Editing a minibinder against the tellurium resistance protein TerD

The target was TerD from Pseudomonadota, possibly a single domain of it: MINLQKNQGINLSKDHAHVRRFLVDTKWDVNAAAQSRLDQFEVNVSAFLLNHKTGKPLAARDEDFVFYNNRQDPTGAVVHRPDDWQDGDDAMTLDLDILAAQNPGVDEVSLIVEIYEGLKRRQNFGHINHTTAVINDADTKTPIAQFRLTEDDATYTAVQMGSFVRENGDWHFKAIGTGYNKGLAAFLSAYGLQAADEE

The starting design was an 85-residue minibinder: MSEEEKKIQELLDELKKAVAGFPLAAEGLTPEKLIKILRENPDQKAVKKAKLRLIKDVGFTKEEAHRVMDIVVEILEYEEIKKKQ

Modelled complex:
């Protein structure tokens, strides 16, 4: 298993050609200071299916935003918490071959972690520790790579952990670690989707 | 009845409404049992585990389970306030 640094990538098509489905799960621990109360924390993972037709990453439609209330994209390639996932942590599976075949315009799947209702609850990634995206072979459960958030992301309520990116016919995973203060709504806006009114 | 006791009763009524129509008893997760589990082992891992059982075993959405657990946690917080009086 490879520990990815910020801005580091791996070529999945070349280095892990036998993996049919990728599973990204999220791991996190409550910070001891936050544990002094029975505060409930929830870390959600979301996926955005993006194209660069205009020169910037945009989602073509609302259904290309995959999360707990839209559990799969129209092709079925990207699934939030697949039915065979039994851990309490949030997760996403990706069948990149189905995606490339049935929606070839998509060249990026951006993975965002967010604190559920973090702004309303005054919670951010400084209140939890060791938030980590772990990429696995979904069929064998073998870990492939992971990326751990640094303390630089402590003040954010949503962070792009990384992206699956298609370049020259190959899929890569690239670790990113970029956050926004306005939470998941900032990513929706940046990707050309309308954010719901939330506090 | 103290203000804390009144609030706890309001939250218990809210909890019963939030779980209405779900087969909690068949899964051993009555409102009283949820509160008892967390009273006896009050940590974030227990909250997360109970939420998962509501989703996986009972059929709650993630949002519904999160709401139920918010109510349970709030009940426990008011119980602590009352205990200090």
């Amino acid at each position: 298993m490879i520990n990815l640094q910020k801005n580091q990538g791996i070529n999945l098509s070349k280095d892990h050609a036998h993996v049919r489905r990728f599973l990204v799960d999220t791991k996190w621990d409550v910070n001891a200071a936050a544990q002094s109360r029975l505060d409930q924390f929830e870390v959600n993972v979301s996926a955005f299916l993006l194209n660069h037709k205009t020169g910037k990453p945009l989602a073509a439609r609302d259904e290309d935003f995959v999360f707990y209330n839209n559990r799969q994209d129209p092709t079925g390639a990207v699934v939030h918490r697949p039915d065979d996932w039994q851990d309490g942590d949030d997760a996403m599976t990706l069948d990149l071959d189905i995606l490339a075949a049935q929606n070839p315009g998509v060249d990026e799947v951006s993975l965002i972690v967010e604190i559920y209702e973090g702004l309303k609850r005054r919670q951010n990634f400084g209140h939890i520790n060791h938030t980590t995206a772990v990429i696995n072979d979904a069929d064998t459960k073998t870990p492939i790579a992971q990326f751990r958030l640094t303390e630089d992301d402590a003040t954010y309520t949503a962070v792009q952990m990384g992206s699956f990116v298609r370049e020259n016919g190959d899929w890569h995973f690239k670790a990113i670690g970029t956050g926004y203060n306005k939470g998941l709504a900032a990513f929706l806006s940046a990707y050309g989707l309308q954010a719901a009114d939330e506090e | 009845m103290s203000e804390e006791e009144k609030k706890i009763q309001e939250l218990l009524d809210e909890l019963k409404k939030a779980v209405a129509g779900f087969p909690l008893a068949a899964e051993g997760l009555t409102p009283e049992k949820l509160i008892k589990i967390l009273r006896e082992n009050p940590d974030q891992k227990a909250v997360k585990k109970a939420k998962l059982r509501l989703i996986k075993d009972v059929g709650f959405t993630k949002e519904e389970a999160h709401r139920v657990m918010d109510i349970v946690v709030e009940i426990l917080e008011y119980e602590e306030i009352k205990k200090k009086q």

The site on TerD consisted mostly of loops. It included the stretch from Leu38 to Phe41, the neighboring strand residue Glu42, an acidic loop around Asp89, and Trp28, Tyr68, Tyr116 and Arg121. The binder faced it mainly with its third and fourth helices. All structures and outcomes here were computed from models of the complex, and none was measured. Each step was made on, and compared with, the best design so far, called the baseline.

The first step, L52F, was predicted to be neutral. Leu52 in the binder's third helix had rested against target Gly88, and the phenylalanine lay against Gln86 and Asp87 instead. This polar loop probably offered little reward for a larger hydrophobic group, and the edit was not kept.

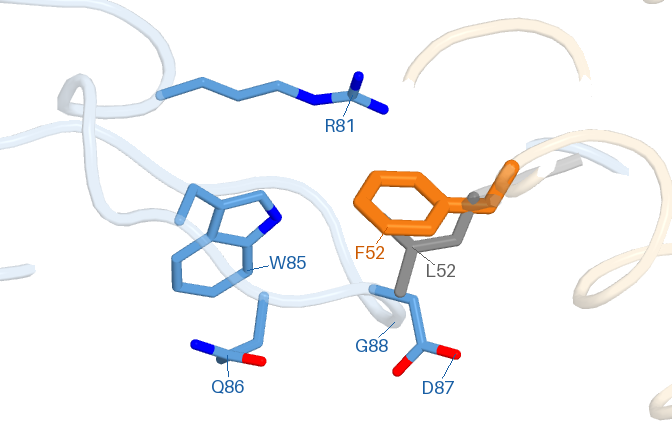
L52F near target Gln86, Asp87 and Gly88, with the old side chain in gray, the new one in orange and target residues in blue. Dashes in these pictures mark polar contacts in a single prediction; the description keeps to bonds found in a majority of the models.

Q44T+D70L was predicted to be deleterious. Binder Gln44 had touched target Val30 and hydrogen-bonded to the backbone of Asp39, while binder Asp70 had formed a hydrogen bond with target Gln40 and a salt bridge with Arg121. With both replaced, the binder could not be placed reliably. Threonine has less reach and leucine lacks a polar side chain, so either edit could have been responsible. The baseline stood.

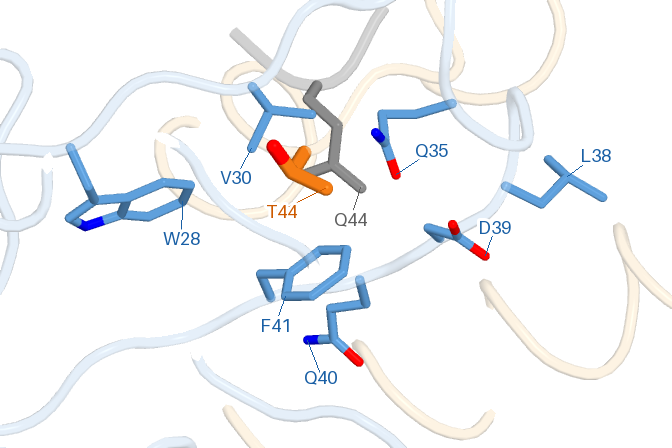
Q44T beside target Val30, Leu38, Asp39 and Gln40.

K51R+L52K was predicted to be beneficial. Like the lysine before it, binder Arg51 bonded to target Gln40 and Glu42, but it also reached the backbone of Phe41, as a guanidinium group with several hydrogen-bond donors can. Binder Lys52 exchanged the leucine's contact with target Gly88 for a salt bridge to Asp89. In the fourth helix, His66 traded target Arg121 for a hydrogen bond to Glu42, and Met69 settled against Gln40. Both edits suited an acidic surface, though their shares could not be separated, and both entered the baseline.

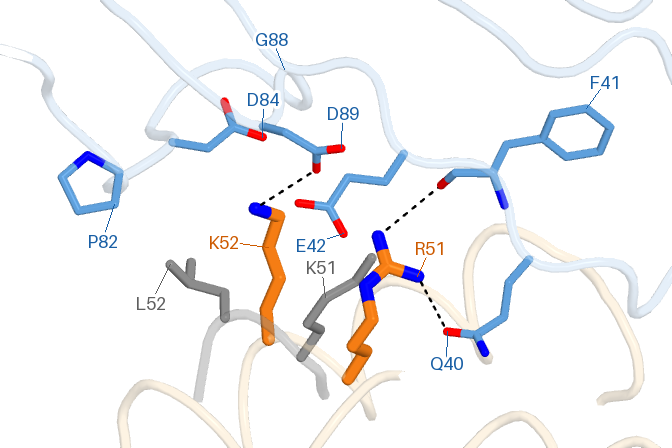
K51R+L52K with target Gln40, Phe41, Glu42, Gly88 and Asp89.

For E63L+M69Q, the predicted effect was strongly deleterious. Both positions lay in the binder's fourth helix, where Glu63 had only grazed target Tyr68, Asn69 and Tyr116, and Met69 had leaned on Gln40. The variant yielded no trustworthy model of the complex and was discarded. Such modest contacts did not explain so large a loss.

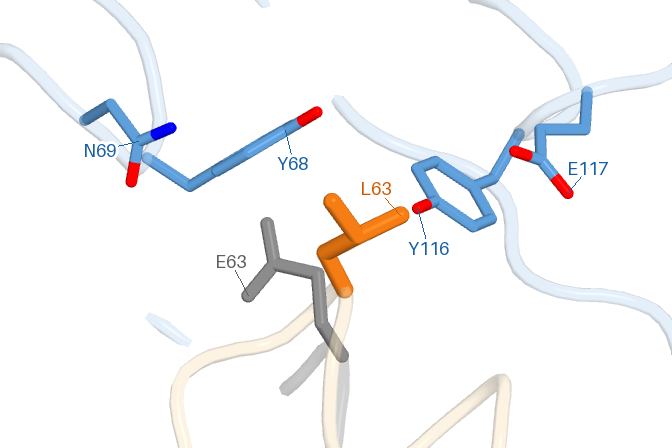
E63L near target Tyr68, Asn69 and Tyr116.

M69T was predicted to be deleterious and was not retained. The threonine made no consistent contact with TerD, and the disturbance spread: binder Arg51 and the backbone of His66 lost their hydrogen bonds to target Gln40, and binder Gln44 left Leu38. A short, branched residue, less suited to a helix than methionine, may have unsettled the surface presented to Gln40.

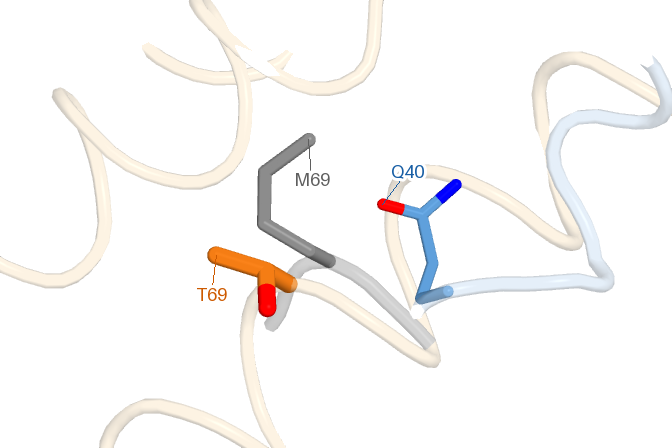
M69T beside target Gln40.

D43E, in the loop before the binder's third helix, was predicted to be neutral. Aspartate and glutamate alike only brushed target Arg37 and Leu38, so the extra length found no partner. Elsewhere, binder Lys48 gained contact with target Gly88 and Met69 lost contact with Gln40. The baseline was unchanged.

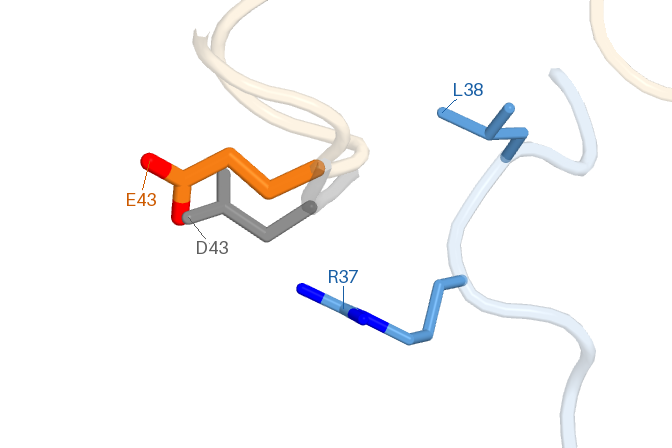
D43E near target Arg37 and Leu38.

The prediction for K48R was neutral. Binder Lys48 had lain against target Trp28 and paired with Asp89, whereas arginine kept only the tryptophan contact. Binder Pro42 met target Arg37, but Gln44 lost its bond to the Asp39 backbone and Met69 drew away from Gln40. These shifts brought no net advantage, so lysine stayed.

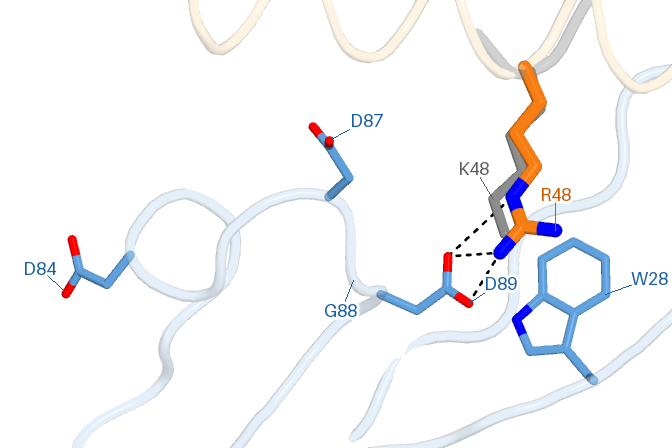
K48R with target Trp28, Gly88 and Asp89.

D43N+R51H was predicted to be deleterious. Binder position 43 remained at the fringe of the site, but His51 scarcely reached target Gln40 and Glu42, and the arginine's hydrogen bonds and salt bridge disappeared. Histidine is shorter and mostly uncharged, which made it the likelier cause, although it was not tested alone. A new bond from binder Gln44 to the backbone of target Arg37 did not compensate, and the pair was dropped.

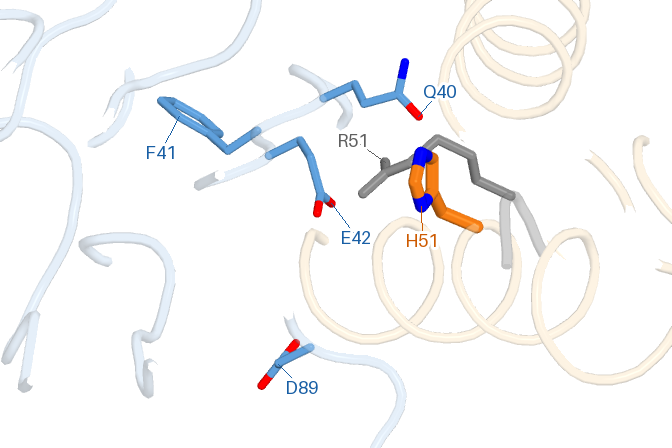
R51H facing target Gln40, Phe41 and Glu42.

R51E was predicted to be strongly deleterious, and arginine was retained. No dependable binding arrangement emerged. The edit removed the donors that had served target Gln40 and the Phe41 backbone, and it put a negative charge where the partner of Glu42 had been. Together with the histidine variant, this suggested that binder position 51 needed both length and positive charge.

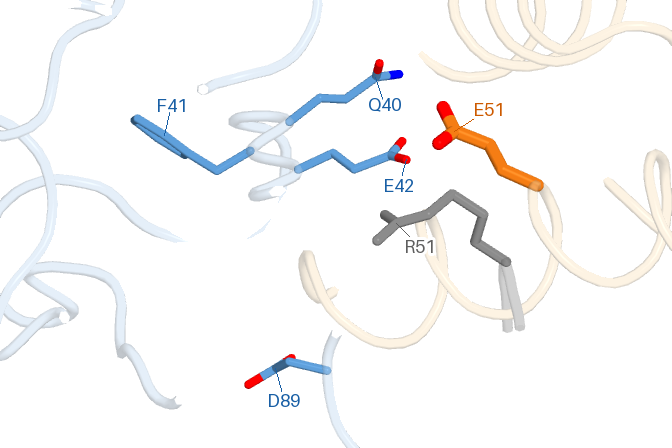
R51E near target Gln40, Phe41, Glu42 and Asp89.

The step D43Q+E63I was predicted to be deleterious. Binder Gln43 made only glancing contact with target Gln35 and Leu38. Ile63 sat more firmly on target Tyr68 than the glutamate had, but binder Lys62 moved from that ring to Pro82. Binder His66 also lost its bond to Glu42 and Met69 its contact with Gln40, while Lys48 gained a bond to the Trp28 backbone. The new hydrophobic contact may have come at its neighbors' expense, and neither edit was kept.

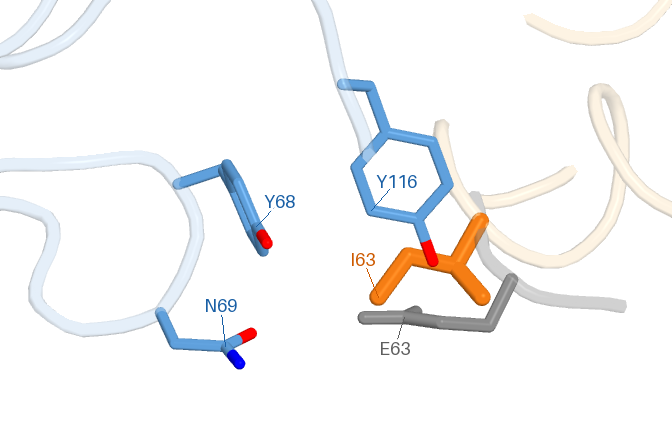
E63I beside target Tyr68, Asn69 and Tyr116.

K52N+K62L was predicted to be deleterious and was set aside. Binder Lys52 had paired with target Asp89, and Lys62 had paired with Glu42, hydrogen-bonded to Asn44 and rested on Tyr68. Without them, the binder's position became uncertain. Removing positive charge opposite an acidic surface was a plausible cause, but neither lysine could be singled out.

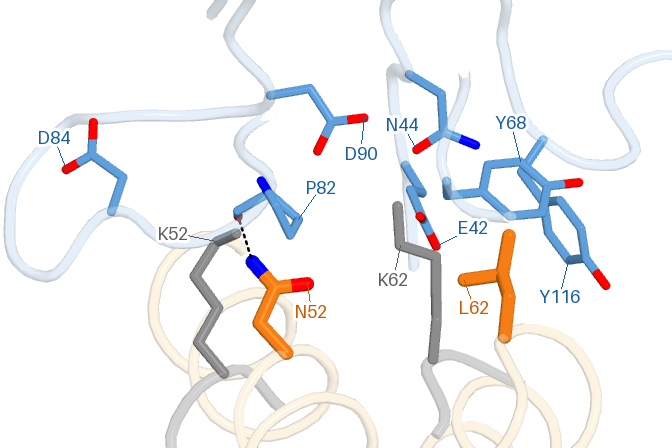
K52N+K62L with target Glu42, Asn44, Tyr68, Asp90 and Tyr116.

H66F was predicted to be strongly beneficial. In the binder's fourth helix, His66 had made side-chain hydrogen bonds to target Gln40 and Glu42. Phenylalanine gave these up but kept the backbone bond to Gln40, and it nestled against Gln40, Glu42, Tyr116 and now Arg121. The larger, nonpolar ring probably fitted better between the tyrosine and the flanks of these long side chains. The gain came even though binder Gln44 lost its bond to the Asp39 backbone and Met69 left Gln40, so that methionine contact was apparently dispensable. Phe66 joined the baseline.

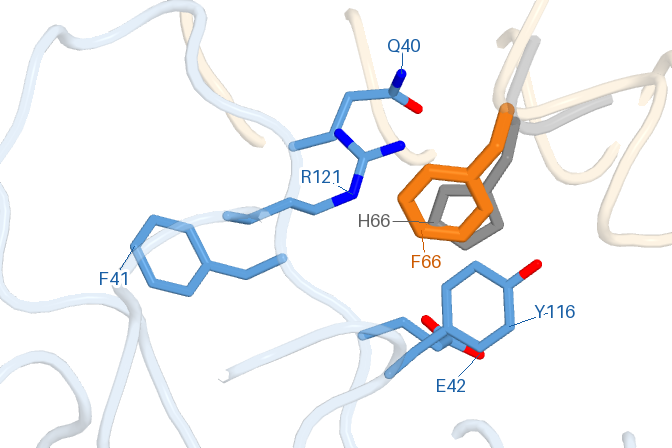
H66F among target Gln40, Glu42, Tyr116 and Arg121.

For D43T+K48R, the prediction was beneficial, and both edits were carried forward. Binder Thr43 only skimmed target Leu38, and Val47 lost contact with that leucine. Binder Arg48 stayed on target Trp28 and formed salt bridges with both Glu42 and Asp89, where lysine had reached only Asp89. This bridging offered a plausible explanation, but K48R alone had been neutral on an earlier baseline, so any benefit may have depended on Thr43 or Phe66.

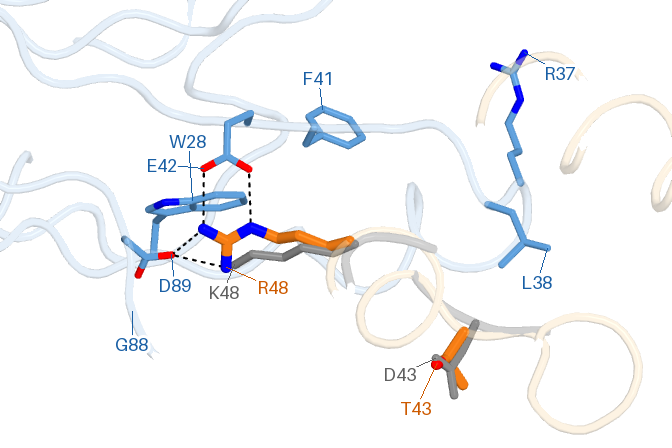
D43T+K48R with target Trp28, Leu38, Glu42 and Asp89.

E40D was predicted to be neutral and was not adopted. This position in the binder's second helix had no lasting contact with TerD as either residue, so shortening the side chain while keeping its charge had little to alter.

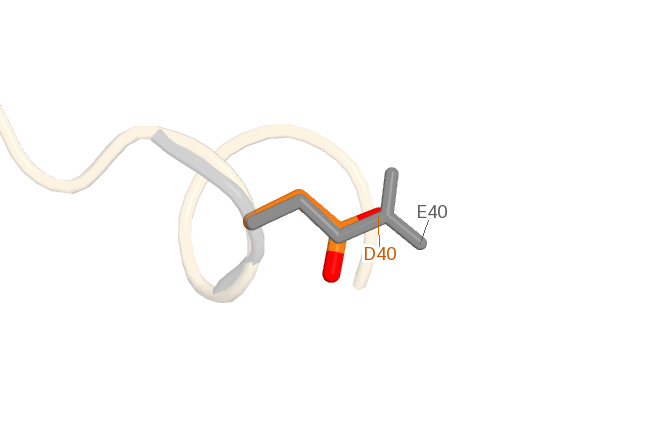
E40D, with no target residue close enough to be drawn.

R48K+D70V was predicted to be deleterious. Binder Lys48 held target Trp28 and Asp89 and gained a bond to the Trp28 backbone, but no longer paired with Glu42. Val70 hardly touched target Gln40 and Arg121, giving up the aspartate's hydrogen bond and salt bridge. Binder Lys52 regained its pairing with Asp89, and Ile55 and Lys56 reached Asp83, while Lys62 left Tyr68 and Tyr116. Either edit could have contributed to the loss, and the baseline stood.

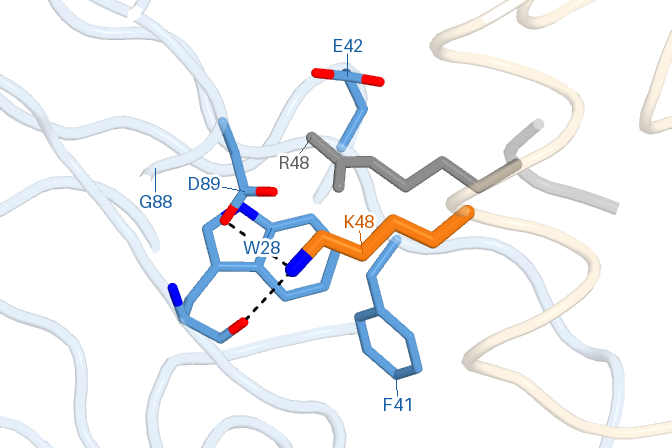
R48K with target Trp28, Glu42 and Asp89.

The best design therefore carried D43T+K48R+K51R+L52K+H66F. Its interface was modelled with confidence, and it was predicted to bind far better than the starting design.

Its sequence was: MSEEEKKIQELLDELKKAVAGFPLAAEGLTPEKLIKILRENPTQKAVRKARKRLIKDVGFTKEEAFRVMDIVVEILEYEEIKKKQ

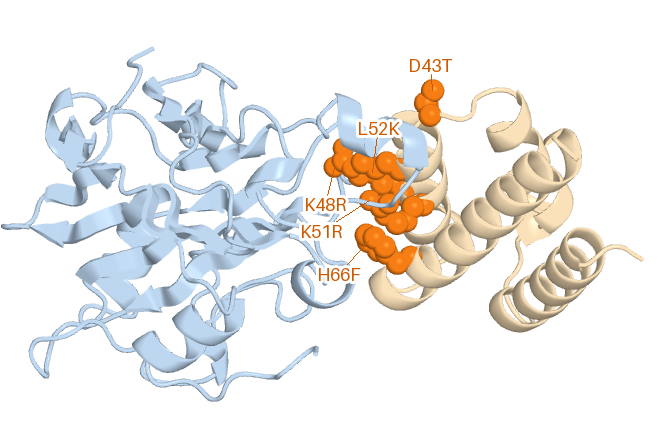
The final complex, with the target in pale blue, the binder in pale orange and the side chains that differ from the start as orange spheres.

Overall, the predictions favored a binder built around target Gln40 and Glu42. On the third helix, they favored long, positive side chains: Arg51 for Gln40, Glu42 and the Phe41 backbone, Arg48 for Trp28, Glu42 and Asp89, and Lys52 beside the acidic loop, where it finally bonded to the Gly88 backbone. On the fourth helix, the clearest gain from a single edit came from a nonpolar aromatic ring at position 66, set against target Tyr116 and Arg121. The preferred design also kept Asp70 for target Gln40 and Arg121, Lys62 for Asn44 and the tyrosines, Gln44 for the Asp39 backbone, and Val47 and Val73 against Gln40 and Leu38, respectively.

The predictions argued against an acid at binder position 51 and threonine at 69. With less certainty, because the edits came in pairs, they also disfavored histidine at 51, threonine at 44, glutamine at 69, and aliphatic residues in place of the charges at 62, 63 and 70. Conservative changes at the peripheral positions 40 and 43 made little predicted difference.